A protein surface that mixes greasy patches, charged side chains and an exposed strand poses a chemical problem: a binder has to cover the nonpolar parts while replacing the water it strips from the polar ones. Here that surface belonged to a bacterial 8-oxo-dGTP diphosphatase, and the binder was a nanobody. Every structure and every verdict on binding below came from computation, not from measurement.

Target sequence: MIHVSAAIIKKETGEILICQRGAGGVCEYLWEFPGGKLEPGETSEECLLRECREELGIEIMVQELFAQTTYAYPEITIAFSFFRAKLIQGEPKAEVHESIKWVLPVELKFYEFCPADVAVVERLLVNQ

Starting nanobody: QVQLQESGGGLVQAGGSLRLSCAVSGSDVSSLIVGWYRQAPGKQREFVASISRLGYTNYRDSVKGRFTISRDNAKNTVYLQMNSLKPEDTAVYYCNAIRMIEGGIITAYAYWGQGTQVTVSS

Folding the sequences together gives this model.
């Protein structure tokens, strides 16, 4: 089983950061919440801090767990943990992503998301 | 246990149409996020389309405008209408469902069908 952490990063305006995947792969050009695989010995918070620095050039404060999903492929199971987070410092850069955007929660419905993120999007559309 | 049964695959000429069906049992289809993936020989499985519990649809960019996903709650079935088919659409198409379990934290589990072959000849 692979463990992946992702962050629902909110800035003071209430906008949430979403990232568009590049060419290739399962979710080509689909949108997602930023994150990555846990490294050995890494906590979810350490993973999210590292991934946000490396991929986006930002500092975040990791908050509470928002959702957990388990996505079983025929050859491997991926466990996703989604955390709320706040932007602390920096302006996100699309270093590895095709595009990035700050969007209000109600605007999430206008974007095509990776399947693993759809459950989180639905929850955010309903109550936050 | 959620079970998925795909049908509607086959051979079609380029420019033609097919409708794939995914019959769902073990849960109401309206309580699931249901979608389609495809895998061509030697390639990674890729997302095609999905429909959320709230009815929002998502599409892979290369199929948007040609494919339409829909849900029939009375038949507990999800459809993928594939129009203007191209040879690059040739693949095994898999139905996927995500079952959500409500709580303080959302828990979700994915289920897969066995796949149906779509072959588009030039």
């Amino acid at each position: 089983m692979i463990h992946v952490s992702a962050a629902i990063i909110k800035k003071e305006t209430g906008e949430i950061l979403i990232c568009q995947r590049g060419a290739g792969g399962v979710c080509e050009y689909l949108w997602e919440f930023p994150g990555g695989k846990l490294e050995p010995g890494e906590t979810s918070e350490e993973c999210l801090l590292r991934e946000c620095r490396e991929e986006l050039g930002i500092e975040i404060m990791v908050q509470e767990l928002f959702a957990q999903t388990t996505y079983a492929y025929p050859e491997i199971t991926i466990a996703f943990s989604f955390f709320r987070a706040k932007l602390i410092q920096g302006e996100p850069k699309a270093e590895v992503h095709e595009s990035i955007k700050w969007v209000l929660p109600v605007e999430l419905k206008f974007y095509e998301f990776c399947p693993a993120d759809v459950a989180v999007v639905e929850r955010l559309l309903v109550n936050q | 246990q959620v079970q998925l049964q795909e049908s509607g695959g086959g051979l079609v000429q380029a420019g033609g149409s097919l409708r794939l069906s995914c019959a769902v049992s073990g849960s109401d289809v309206s309580s699931l996020i249901v979608g389609w993936y495809r895998q061509a020989p030697g390639k990674q499985r890729e997302f095609v389309a999905s429909i959320s519990r709230l009815g929002y649809t998502n599409y892979r960019d290369s199929v948007k405008g040609r494919f339409t996903i829909s849900r029939d709650n009375a038949k507990n079935t999800v459809y993928l209408q594939m129009n203007s088919l191209k040879p690059e659409d040739t693949a095994v198409y898999y139905c996927n469902a995500i079952r959500m379990i409500e709580g303080g934290i959302i828990t979700a589990y994915a289920y897969w069908g066995q796949g149906t072959q779509v072959t588009v000849s030039s």

Residues are numbered sequentially along each chain, without an antibody numbering scheme. In the starting model, the binder's CDR3 loop ran along the target strand around Gln68 and Thr70, while CDR2 lay against Glu112 and the helix carrying Glu122. Edits were always to the binder, and each mutant was built from and compared with the parent, the best design up to that point.

The first mutant carried Ile105Val in CDR3, where isoleucine had rested against the target's Leu65 and Ala67. Modelled in complex with the target, it was seemingly a stronger binder, and it became the parent. Valine kept the same partners. Elsewhere, the binder's Leu54 reached the target's Val126, and the backbone of binder Gly103 hydrogen-bonded to target Arg123. The shorter side chain may have let the loop settle more closely.

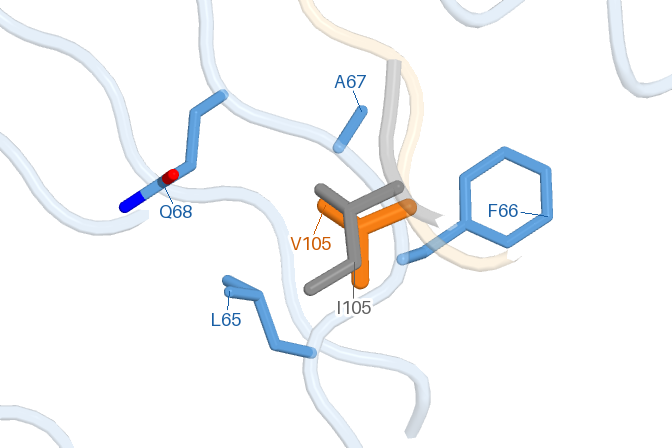
Ile105Val beside the target's Leu65 to Gln68, with the old side chain gray, the new one orange and target residues blue. Each close-up shows one of several predicted models, with close polar atoms joined by dashes; some don't hold up in repeat predictions, and the text doesn't count them.

Next came Ile106Asp. This CDR3 isoleucine had paired its backbone with the target's Phe66 and Gln68 and leaned on Phe66, Ala67 and Arg123. The change was predicted to hurt binding. Aspartate formed a salt bridge with Arg123 but gave up Phe66 and Ala67, and the binder's Gly103 lost its hydrogen bond. An exposed ion pair probably could not repay the lost nonpolar contact and backbone pairing.

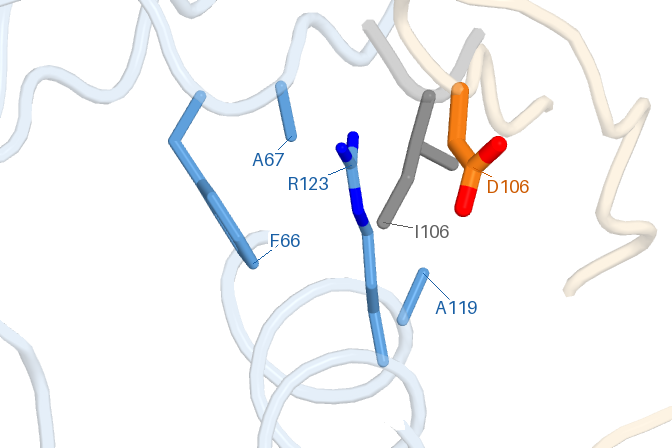
Ile106Asp with the target's Phe66, Ala67, Ala119 and Arg123.

Ile106Asp was then combined with Ala108Leu, also in CDR3. The alanine had made backbone hydrogen bonds to the target's Gln68 and Thr70 and touched Thr69. For this pair, predicted binding was far lower. The model found no reliable placement for the binder, so there were no new contacts to read. Altering both strand-pairing residues at once may have unsettled the loop.

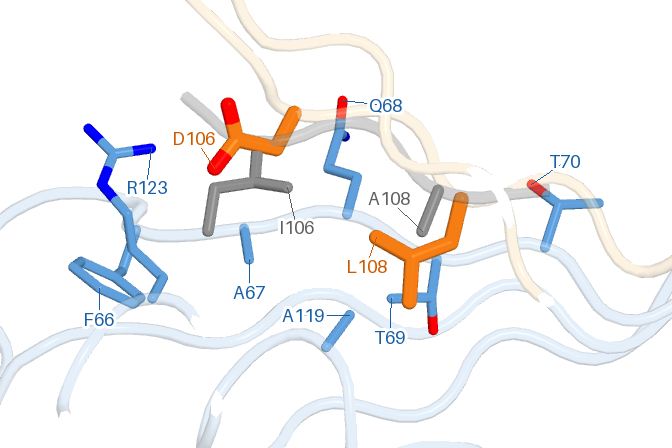
Ile106Asp and Ala108Leu, laid onto the parent's pose, with the target's Phe66 to Thr70 and Arg123.

Leu54Asp changed a CDR2 leucine that lay against the target's Val126. It was likely a large setback, and the complex could not be modelled with confidence. A carboxylate here would have faced a nonpolar patch, with the target's Glu122 close enough to repel it, which plausibly explained the result.

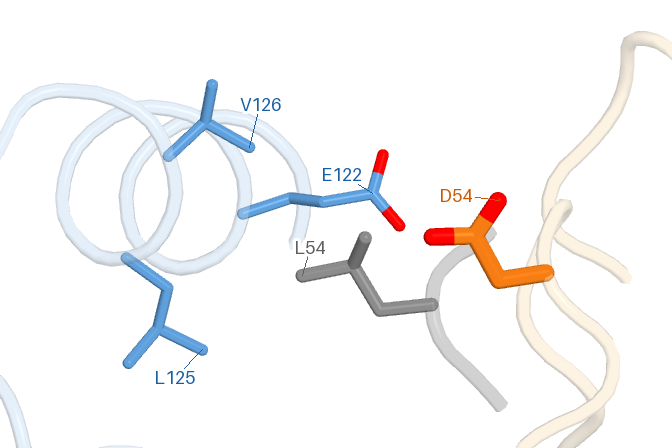
Leu54Asp with the target's Glu122, Leu125 and Val126.

Another mutant joined Ser52Asn to Ile106Asp. In CDR2, the serine had hydrogen-bonded to the target's Glu122, while the isoleucine held the strand at Phe66 to Gln68. With both edits in place, the binder was expected to bind much more loosely. No dependable pose emerged. The drop exceeded that of Ile106Asp alone, hinting that asparagine fitted poorly beside Glu122, at least in this combination.

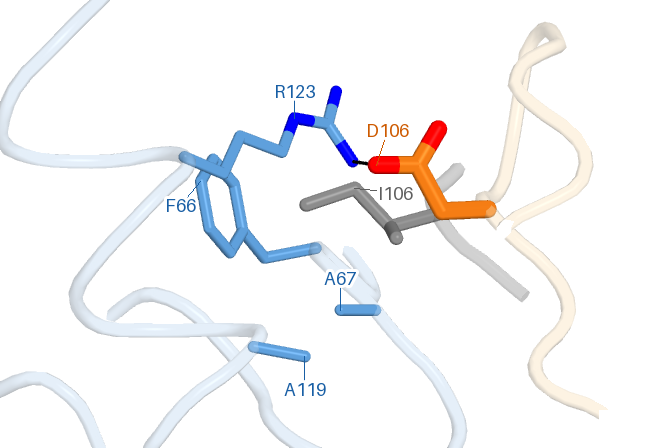
The Ile106Asp edit of this pair, with the target's Phe66, Ala67, Ala119 and Arg123.

Gly104Asp and Ala108Leu were tried together in CDR3. The glycine had only grazed the target's Phe66 and Arg123, and the alanine was paired with Gln68 and Thr70. Predicted affinity improved, and this mutant became the parent. The binder shifted: Leu108 kept the backbone bond to Thr70 and nestled against the target's Tyr71 and Ala116, while Asp104 merely brushed Gln68. Binder Phe47 and Ser50 engaged target Glu112, although binder Ser52 lost its bond to Glu122 and binder Glu46 came near the like-charged Glu28. Leucine's nonpolar contacts offered a plausible reason, but the edits were not separated.

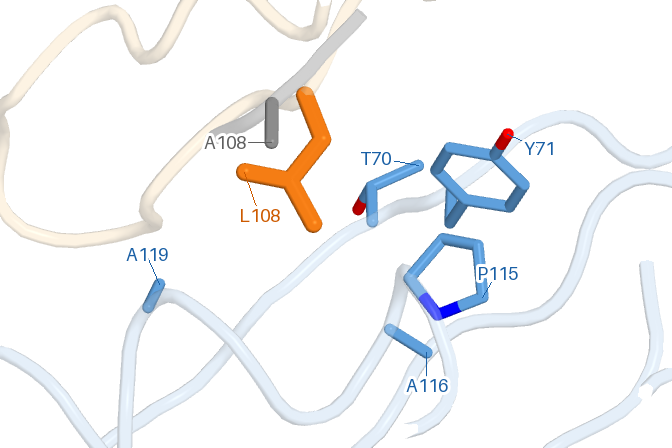
Ala108Leu with the target's Thr70, Tyr71, Pro115, Ala116 and Ala119, the old binder laid onto the new pose.

Ser52Asn and Ile106Asp were repeated on this parent. The serine now only skimmed the target's Glu122, while the isoleucine paired with Gln68 and Thr70 and touched Thr69 and Ala119. The modelled variant was seemingly a much weaker binder. Asn52 added little. Asp106 kept the backbone pairing and formed a salt bridge to Arg123 but left Ala119, and binder Met100 left target Val118. Trading nonpolar contact for charge again appeared costly, though either edit could have contributed.

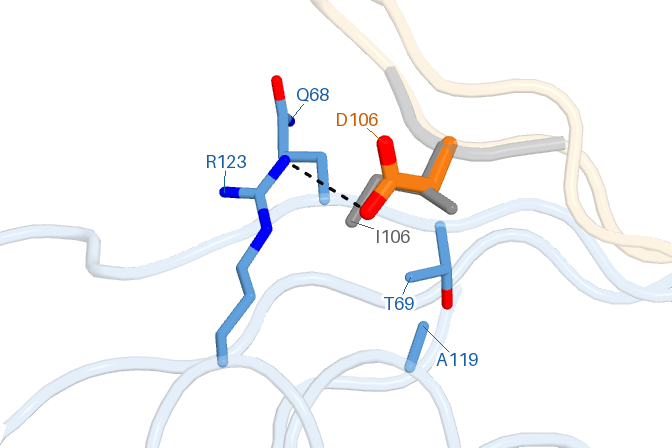
The Ile106Asp edit of this pair, with the target's Gln68, Thr69, Ala119 and Arg123.

Ile33Val shortened a CDR1 side chain that sat against the target's Val118. The change was predicted to help binding and was carried into the parent. Valine made only glancing contact with Val118 and Glu122, and the binder's Arg60 gained a salt bridge to the target's Glu28. A small adjustment in seating was possible, but the contacts gave no clear explanation.

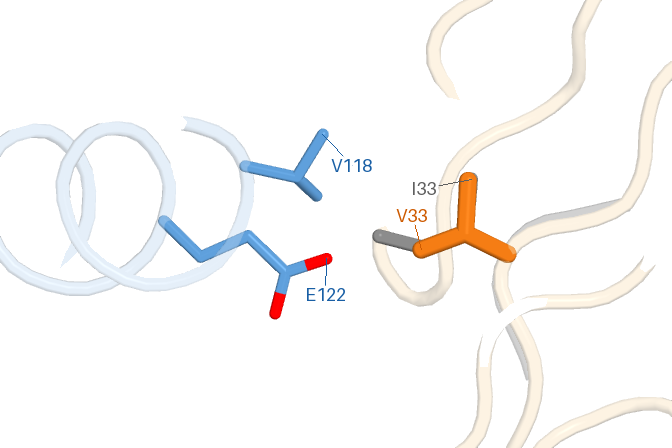
Ile33Val with the target's Val118 and Glu122.

Asn58Val replaced a CDR2 asparagine that hydrogen-bonded to the backbone of the target's Lys109 and lay against Tyr111 and Glu112. For this edit, computed binding was far lower. Valine still touched Tyr111 and Glu112, but the hydrogen bond vanished, as did the binder's Arg60 salt bridge. A branched hydrocarbon was probably a poor substitute for a compact amide against this polar loop.

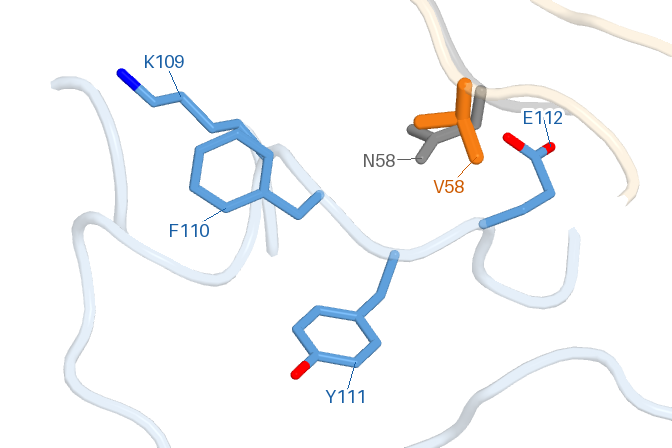
Asn58Val with the target's Lys109, Phe110, Tyr111 and Glu112.

Ile98Gly removed a CDR3 side chain that covered the target's Pro115. It was likely a major setback, and the binder's position became uncertain. Glycine offers no side chain for a proline ring to rest on and makes the backbone more flexible, so it may have both opened a gap and loosened the base of the loop.

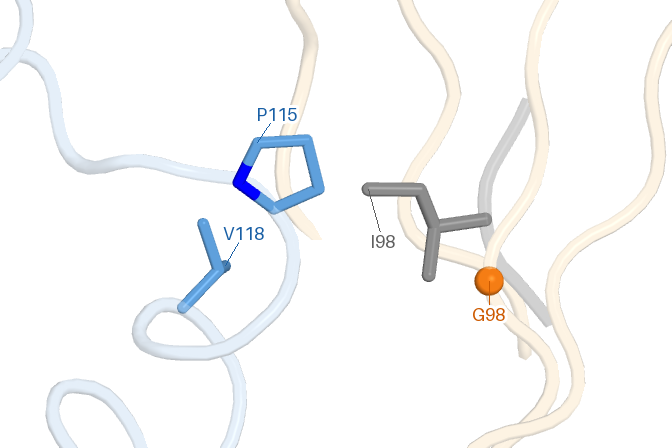
Ile98Gly with the target's Pro115 and Val118.

Val33Leu enlarged the CDR1 residue that lightly touched the target's Val118 and Glu122. With leucine there, the binder was expected to bind about as before, so the parent stayed. Leucine met Val118 more fully, and binder Arg53 and Leu54 gained contacts with Glu122. However, the Arg60 salt bridge was lost, and binder Leu108 exchanged target Ala116 for Thr69. Gains and losses may have cancelled.

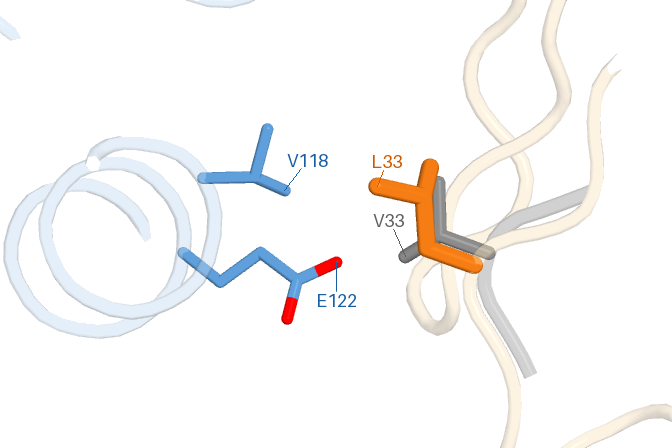
Val33Leu with the target's Val118 and Glu122.

Thr57His in CDR2 came with Thr107Asn in CDR3. These threonines had been only marginally in contact with the target's Lys109 and Thr70, respectively. Predicted affinity was reduced. His57 brushed the target's Glu112 and Asn107 hydrogen-bonded to Gln68, but the pose moved. Binder Val33 gained Pro115 and Ala119, while Phe47 and Ser50 released Glu112. That release may have outweighed the gains, and neither edit could be singled out.

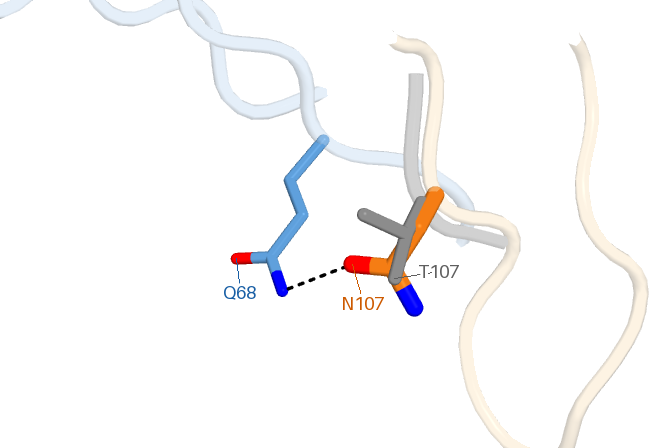
Thr107Asn with the target's Gln68, the old binder laid onto the new pose.

Ile106Phe and Leu108Tyr put aromatic rings into CDR3. Both original residues had paired with the target strand, the isoleucine also touching Ala119 and the leucine Tyr71 and Ala116. In the model, this variant was seemingly a far weaker binder, and it had no trustworthy pose. The rings may together have been too bulky for the space between strand and helix.

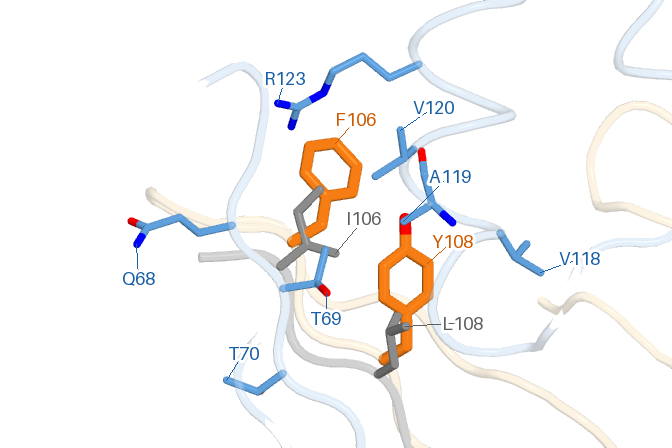
Ile106Phe and Leu108Tyr, laid onto the parent's pose, with the target's Gln68 to Thr70, Val118 to Val120 and Arg123.

Asn58Trp returned to the asparagine that bonded to the target's Lys109 backbone beside Tyr111 and Glu112. The change was predicted to hurt binding greatly. Yet tryptophan kept a hydrogen bond to that backbone and extended to Val118, and neighbouring CDR2 residues gained contacts with Glu122. Binder Ser50 did lose its bond to Glu112. Taken with the valine result, this suggested that the position needed compactness as well as a hydrogen-bond donor.

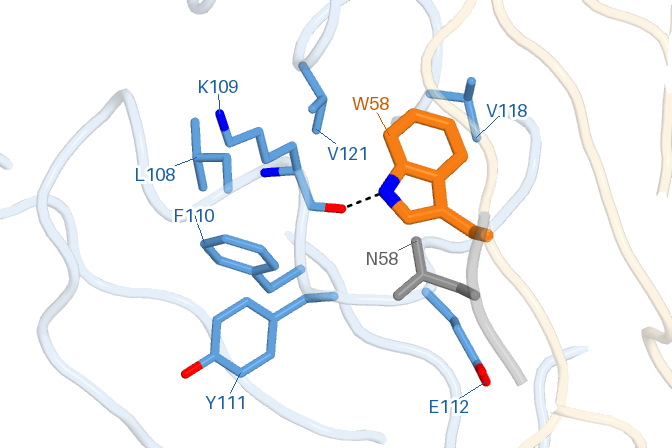
Asn58Trp with the target's Lys109 to Glu112, Val118 and Val121.

Val105Ile and Leu108Ala restored the starting residues at both positions. Valine had been lying against the target's Gln68 and Thr69, and leucine against Tyr71 and Ala116. For this pair, predicted binding was much lower. The restored residues resumed their original contacts, while binder Phe47 and Ser50 lost Glu112 and binder Asn58 lost its bond to Lys109. Valine and leucine together thus seemed to support the parent's arrangement well beyond their own neighbourhood.

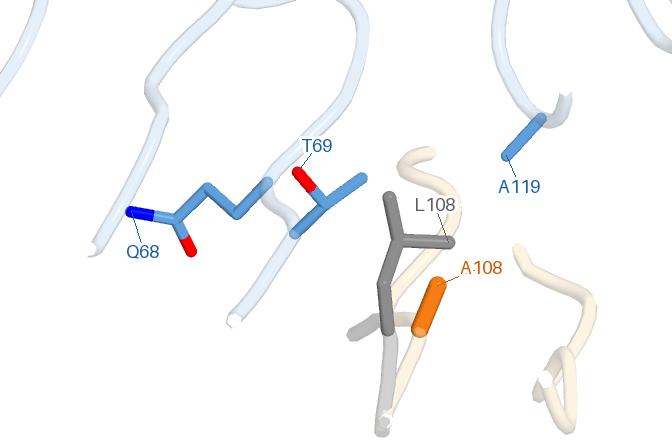
Leu108Ala with the target's Gln68, Thr69 and Ala119, the old binder laid onto the new pose.

Val33Thr put a hydroxyl on the side chain at the fringe of the target's Val118 and Glu122. It was likely a wash, and valine was retained. Threonine, similar in shape, touched the same residues just as lightly. The binder's Arg60 salt bridge disappeared without an evident penalty, as it had with leucine, so it was probably not decisive.

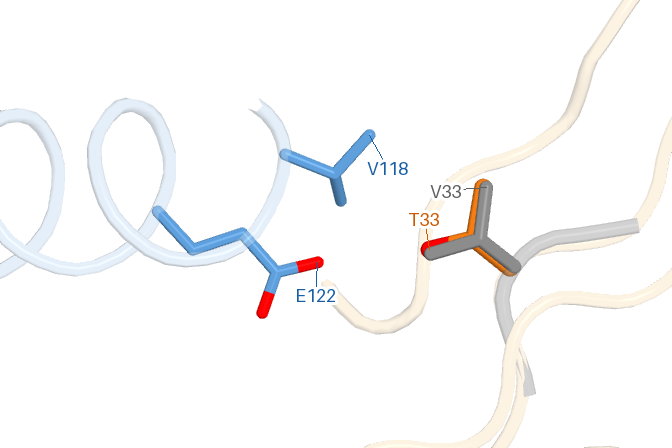
Val33Thr with the target's Val118 and Glu122.

Leu108Phe replaced the leucine that paired with the target's Thr70 and sat against Tyr71 and Ala116. Once it was made, the binder was expected to bind far more loosely. The pose shifted, with the ring lying among the target's Ala67, Thr69, Ala119 and Val120 and the backbone bonding to Gln68 and Thr69. Binder Phe47 and Ser50 again lost Glu112. The ring apparently found room only by displacing the binder.

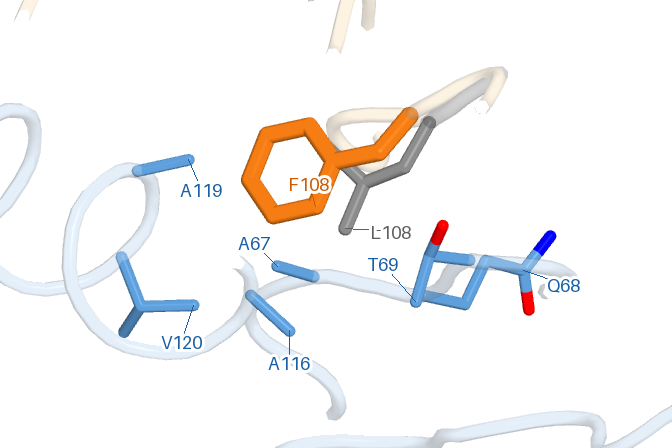
Leu108Phe with the target's Ala67 to Thr69, Ala116, Ala119 and Val120, the old binder laid onto the new pose.

Leu54Val shortened the CDR2 leucine, which in this parent rested on the target's Leu125. Predicted affinity was sharply reduced. Valine kept no steady contact with the target, and a new salt bridge from binder Glu102 to target Arg123 did not compensate. Since aspartate had also fared badly, the position seemed to need both nonpolar character and leucine's reach.

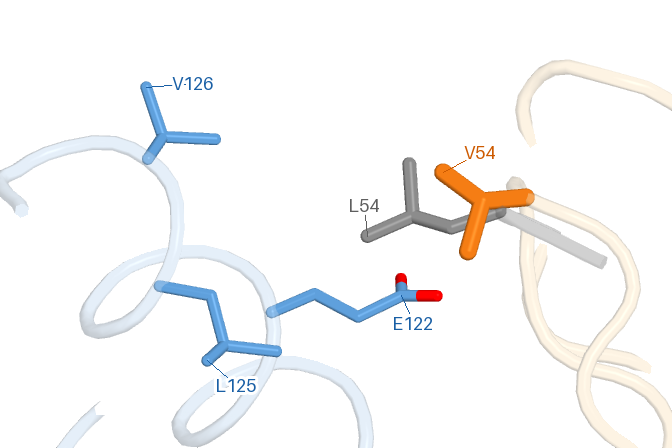
Leu54Val with the target's Glu122, Leu125 and Val126.

The best design overall carried Ile33Val, Gly104Asp, Ile105Val and Ala108Leu. It was predicted to bind far better than the starting nanobody, with a confidently modelled interface.

Final nanobody: QVQLQESGGGLVQAGGSLRLSCAVSGSDVSSLVVGWYRQAPGKQREFVASISRLGYTNYRDSVKGRFTISRDNAKNTVYLQMNSLKPEDTAVYYCNAIRMIEGDVITLYAYWGQGTQVTVSS

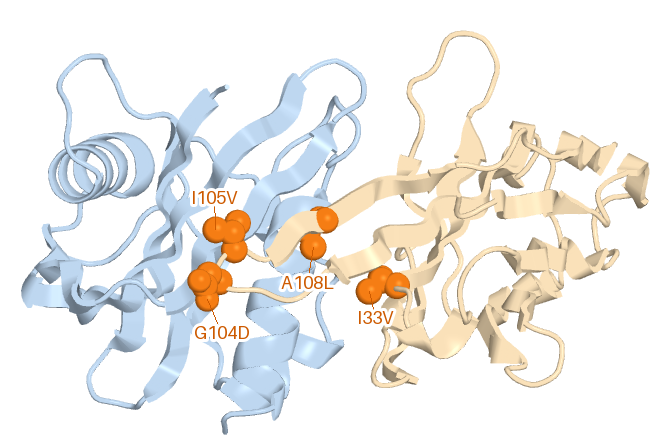
The whole final complex, with the target pale blue, the binder pale orange and the side chains that differ from the start as orange spheres.

The predictions favored a CDR3 that paired its backbone with the target's Gln68 and Thr70 and presented medium-sized aliphatic side chains: Ile98 over Pro115, Val105 along the strand, Ile106 toward Ala119, and Leu108 against Tyr71 and Ala116. In CDR2 they favored Leu54, long enough to reach the target's Leu125, and the compact, polar Asn58 against the Lys109 backbone. Contacts from binder Phe47 and Ser50 to target Glu112 accompanied the preferred pose. Binder position 33 was more forgiving, accepting valine, leucine or threonine about equally.

The predictions argued against aspartate at binder positions 54 and 106, an aromatic ring at 58 or 108, valine at 54 or 58, and glycine at 98. An extra salt bridge or a broader contact was not enough by itself. The preferred side chains fitted their own patch of the target while leaving the rest of the interface seated.